Student: The target is a VOC family protein from Actinomycetes.

Target sequence: MTSALHPKLLVSDADAAIDFYAKTLGATPTIRVADDHGVVNHAELTLGTAVLALAQSVEEWGWHDPASLGGSPVLVTANVSDPDATADRMVQLGGELVIPVEDRPYGKRQGRVRDPFGHLWVISGDLREGAAHPS

Starting minibinder: MIHYEVVVRLDTGKEIIIDIPVAPNKPLEEVFDVEVDGKSYRVEVKDGKAKLLTEDKSVTVELVKLN

Tutor: All structures and binding outcomes here are computed predictions rather than measurements.

Student: How should E35M rank against the starting design?

Tutor: Level, in predicted binding. Position 35, on the binder's third strand, hydrogen-bonds to target R32 backbone to backbone, which methionine does as well as glutamate. The start remains our baseline.

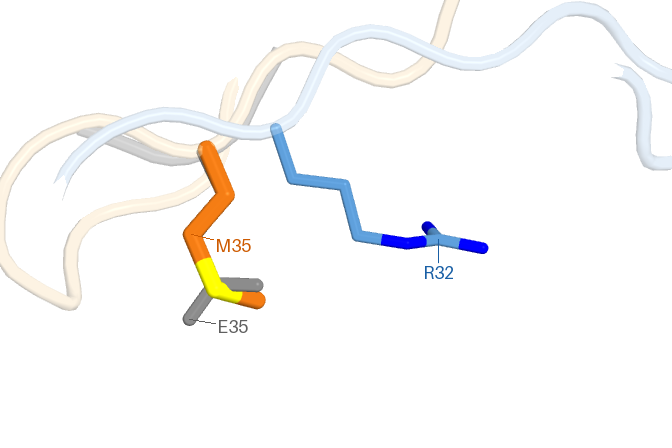
E35M beside target R32, with the old side chain gray, the new one orange and target residues blue. These views use one predicted model apiece and draw its polar contacts as dashes; the text goes by what most predictions agree on, which may be fewer bonds.

Student: Does F32A/D37S qualify as an improvement?

Tutor: It doesn't; predicted binding falls. Binder F32, on strand three, rests against target V33 and D35, while loop residue D37 bonds to T30's backbone. The variant has no reliable docked structure. Losing the aromatic ring may matter, but neither substitution is isolated.

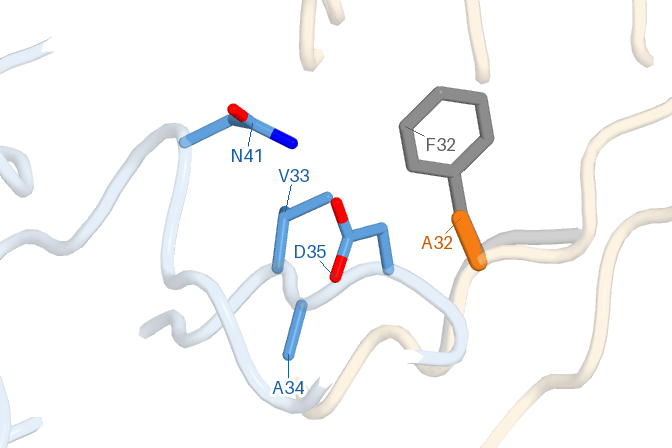
F32A with target V33, A34, D35 and N41.

Student: Does V36N make a better binder?

Tutor: No, it's predicted to be no different. On strand three, valine only grazes target T30 and I31; asparagine bonds to T30's backbone and lies against I31. Other contacts come and go, including lost backbone bonds from binder V31 and D37, perhaps cancelling the gain.

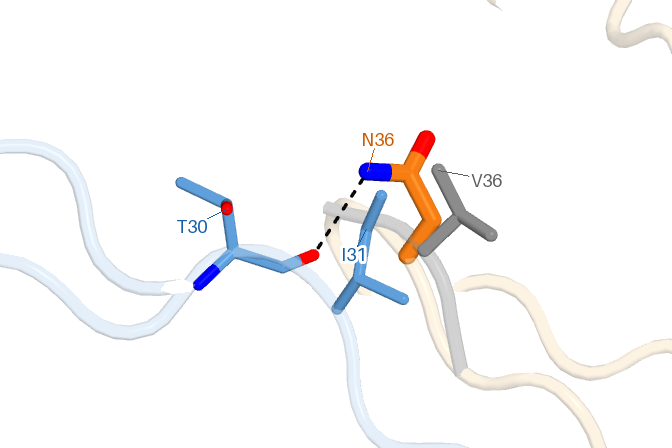
V36N with target T30 and I31.

Student: Would P21E/D33N raise or lower binding?

Tutor: Raise it, the predictions say, so this becomes the baseline. On strand two, E21 keeps proline's backbone bond and packing with target W61 but leaves W63, while binder D19 gains contacts with W63 and K8. On strand three, N33 retains the backbone bond to target A34 and replaces a like-charge encounter with D36 by a hydrogen bond. Relieving that repulsion plausibly helps, though either substitution could be responsible.

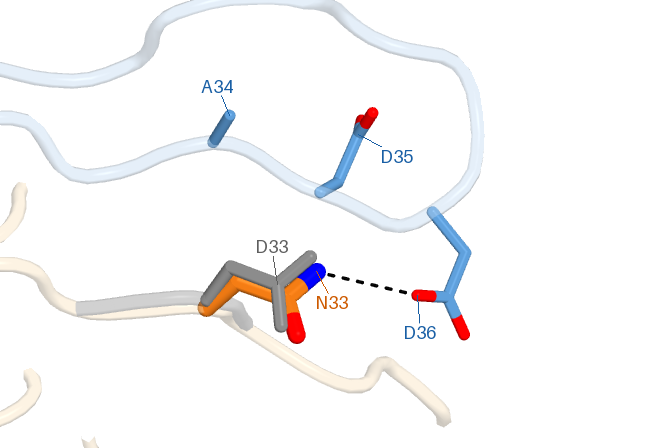
D33N with target A34, D35 and D36.

Student: Is complex formation favored or disfavored by K14Q/E35P?

Tutor: Strongly disfavored in the prediction, with no dependable binding geometry. In the baseline, strand-two K14 touches target I31, and E35 makes a backbone bond and salt bridge with R32. Proline lacks a backbone NH and probably disrupts strand pairing, though K14Q may contribute.

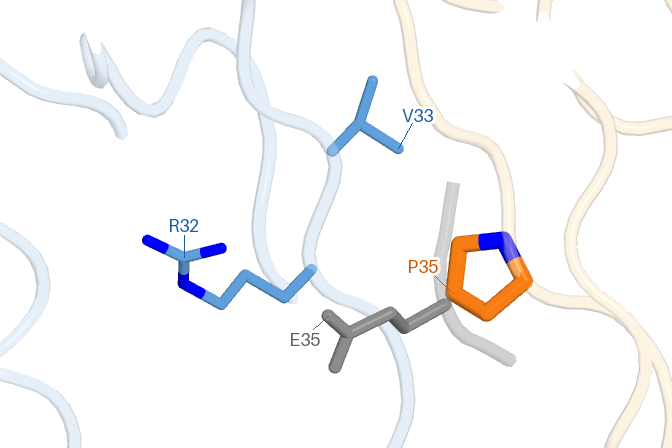
E35P with target R32 and V33.

Student: Where does K14E rank?

Tutor: Level with the baseline, as modelled. Glutamate gives up lysine's contact with target I31 and sits near the similarly charged E44, so this position seems tolerant. K14 stays.

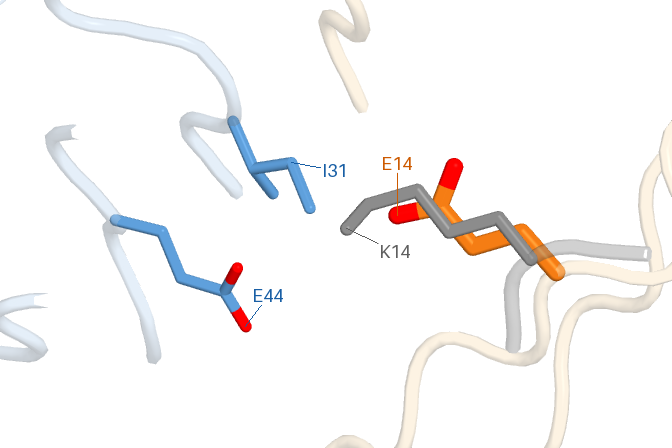
K14E with target I31 and E44.

Student: Does E30R count as a gain?

Tutor: It doesn't; predicted binding is flat. Binder E30, on strand three, lies near acidic target D35. Arginine removes that apparent repulsion but finds no lasting partner, and isn't kept.

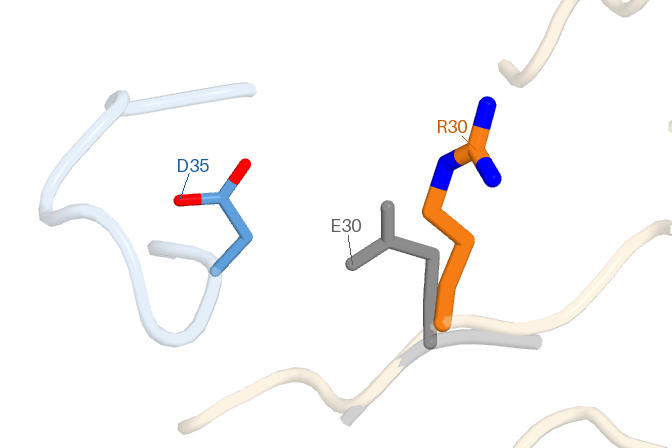
E30R with target D35.

Student: Is the binder better with D37N?

Tutor: Yes, it's predicted to be, and this becomes the baseline. Both residues make the same backbone bond from the loop to target T30. Removing a negative charge might help, but the contacts don't explain the gain.

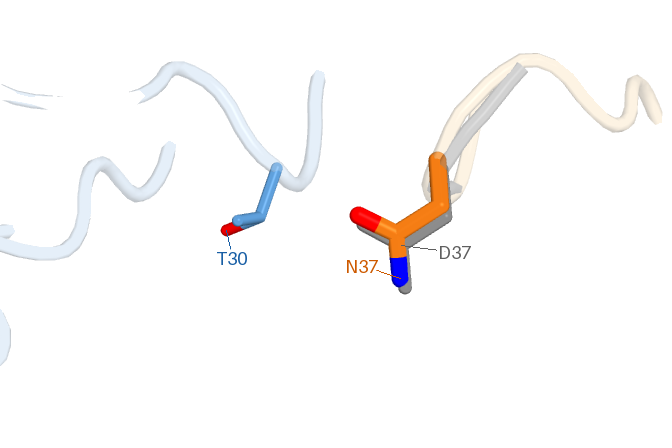
D37N with target T30.

Student: Which way would E21L move binding?

Tutor: Up, by prediction, so L21 joins the baseline. The backbone bond and packing with target W61 persist, although binder D19 loses its salt bridge to K8. Leucine presumably suits tryptophan's nonpolar face better than charged glutamate does.

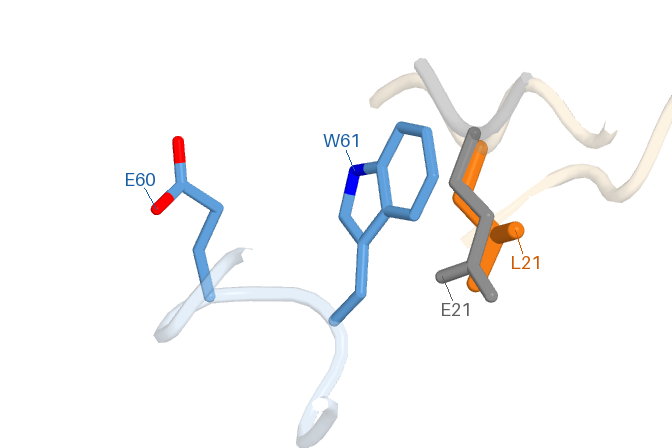
E21L with target E60 and W61.

Student: Does S40T favor or disfavor the complex?

Tutor: Neither, in the model. On the binder's fourth strand, neither serine nor threonine consistently reaches the target, so the extra methyl probably has little to offer. S40 stays.

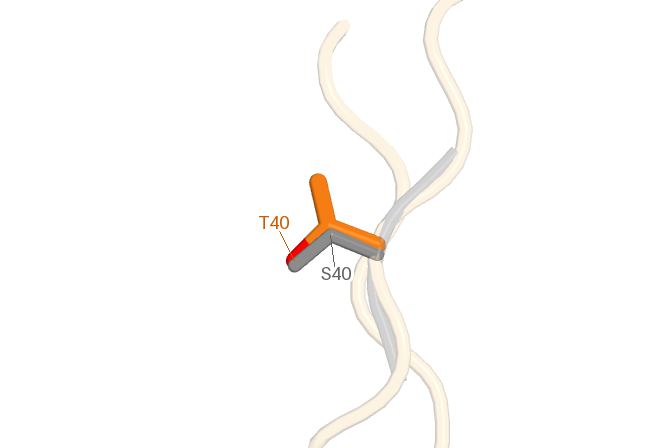
S40T, with no target residue near enough to draw.

Student: How does D19G compare with the baseline?

Tutor: It ranks below it in predicted binding. Strand-two D19 leans on target W63, whereas glycine merely brushes W61. Neighboring I20 gains contact with W61, but the missing side chain and a more flexible strand likely cost more.

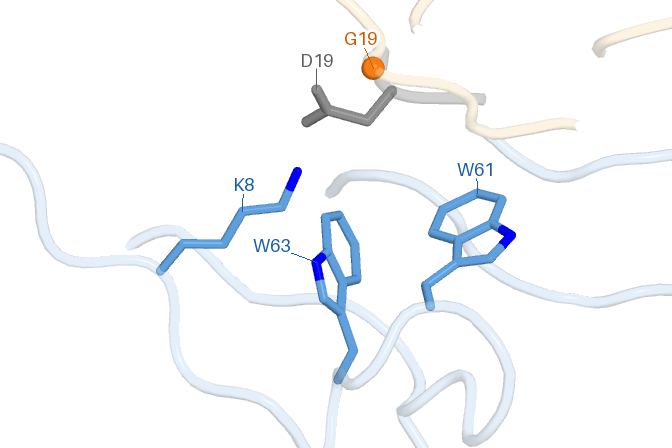
D19G with target K8, W61 and W63.

Student: Does I18V make the cut as an improvement?

Tutor: No, computed binding is flat. On strand two, valine touches target V33 and N41 just as isoleucine does, suggesting the extra carbon is dispensable. I18 stays.

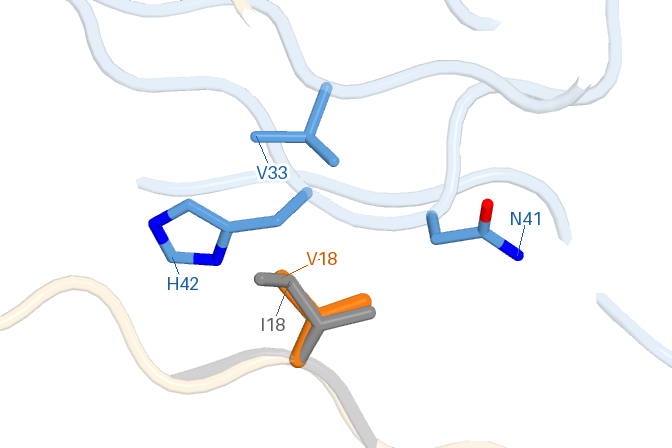
I18V with target V33, N41 and H42.

Student: Does L21P/E35D give a better binder?

Tutor: No, a far worse one by prediction. Yet P21 still bonds to and touches target W61, and D35 keeps the backbone bond to R32, so the contacts hardly explain the drop. Both residues are poor strand formers, and proline undoes the leucine substitution, but their shares can't be separated.

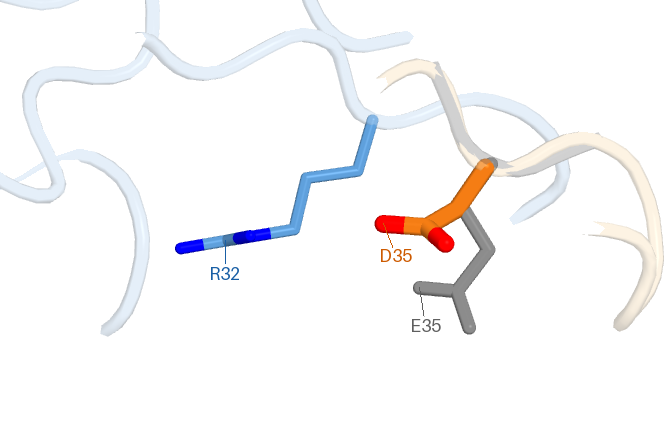
E35D with target R32.

Student: Should A23R raise or lower binding?

Tutor: Neither; it is expected to stay about the same. This loop alanine has no persistent target contact, while arginine forms a salt bridge with target E60. Water may compete with that pairing, leaving little benefit. A23 stays.

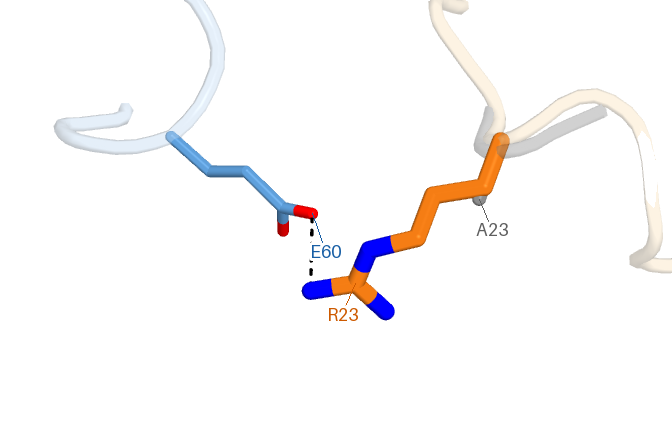
A23R with target E60.

Student: Is complex formation helped or hindered by R42F?

Tutor: It's predicted to be unaffected. Strand-four R42 forms a salt bridge with target D36, whereas phenylalanine makes no regular contact. Binder N33 also loses its bond to D36, but V31 gains a backbone bond there, possibly compensating. R42 stays.

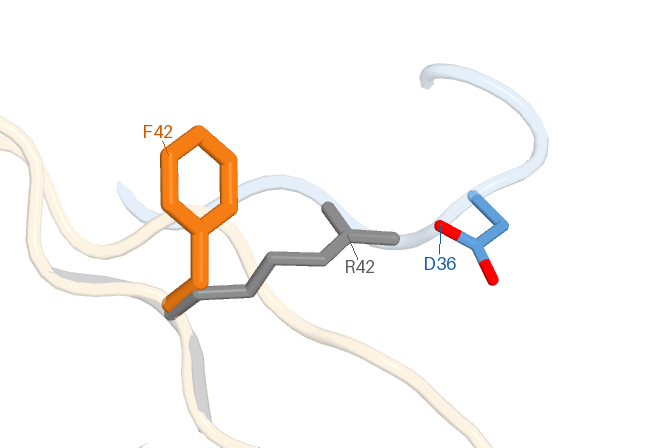
R42F with target D36.

Student: Where would you place E35T?

Tutor: Level with the baseline in predicted binding, so E35 stays. Like methionine, threonine preserves the backbone bond to target R32. A side chain comfortable in a strand seems to matter more than negative charge.

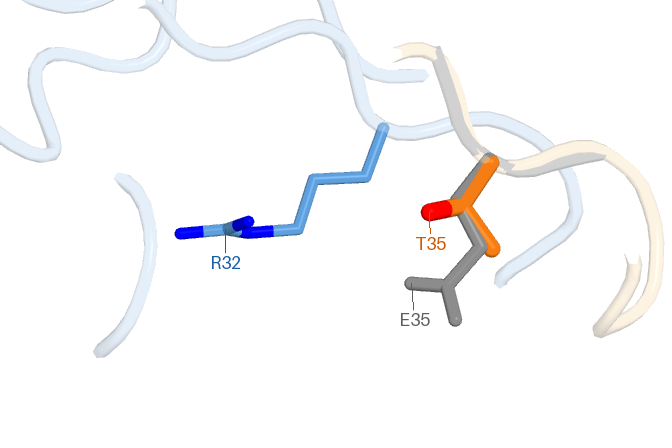
E35T with target R32.

Student: Does N37Q qualify as a step up?

Tutor: It doesn't; modelled binding holds steady, and N37 stays. Glutamine keeps the backbone bond to target T30 and adds packing there, while binder E35 gains a salt bridge to R32. Either neutral amide appears to serve.

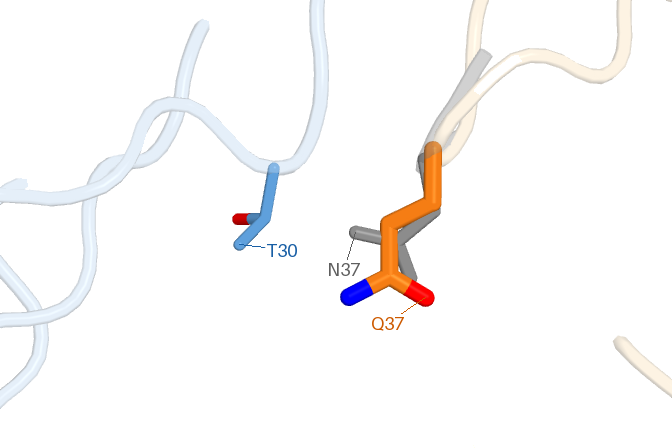
N37Q with target T30.

Student: Does I18Y/N33H improve the binder?

Tutor: No, the prediction is about the same. Tyrosine adds target H42 to isoleucine's contacts with V33 and N41. Histidine keeps the backbone bond to A34 but loses asparagine's bond to D36. Binder R42's salt bridge to D36 also goes, while V31 gains a backbone bond there. The effects may offset; neither substitution is kept.

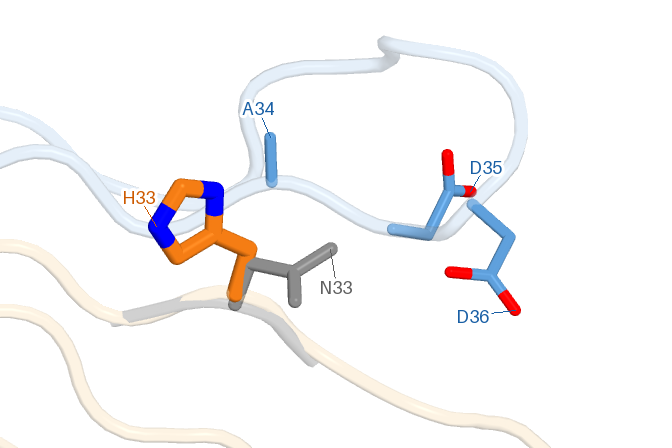
N33H with target A34, D35 and D36.

Student: Which design comes out best overall?

Tutor: The one carrying P21L/D33N/D37N. It is predicted to bind far better than the start, with a confidently modelled interface.

Final sequence: MIHYEVVVRLDTGKEIIIDILVAPNKPLEEVFNVEVNGKSYRVEVKDGKAKLLTEDKSVTVELVKLN

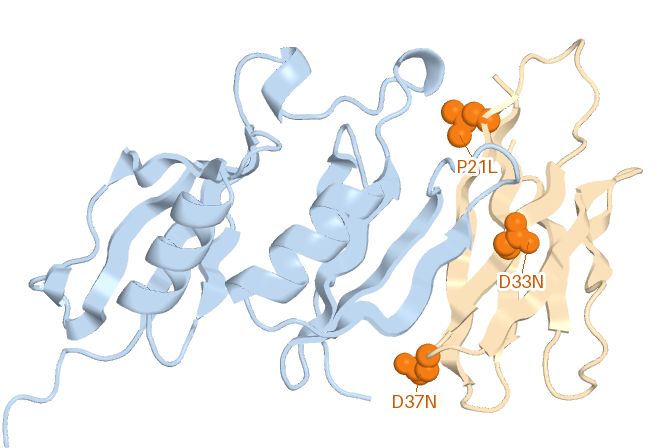
The final complex, with the target pale blue, the binder pale orange and side chains that differ from the start as orange spheres.

Student: What does this target want from a binder?

Tutor: The predictions favor a strand paired along the target's edge, with backbone bonds from binder 33, 35 and 37 to target A34, R32 and T30. A neutral amide suits 37, and a neutral residue probably suits 33, beside acidic D36. Position 35 accepts glutamate, methionine or threonine.

Nonpolar binder residues I16, I18, F32, V34 and V36 cover target I31 and V33, with some latitude at 18 and 36. At the tryptophans, the predictions favor leucine at 21 against W61 and keeping D19 against W63.

They argue against glycine at 19 and, less certainly because the substitutions come in pairs, against F32A/D37S and proline or aspartate at 35. Charge changes at 14, 23, 30 and 42 make little predicted difference, even when a salt bridge forms or breaks.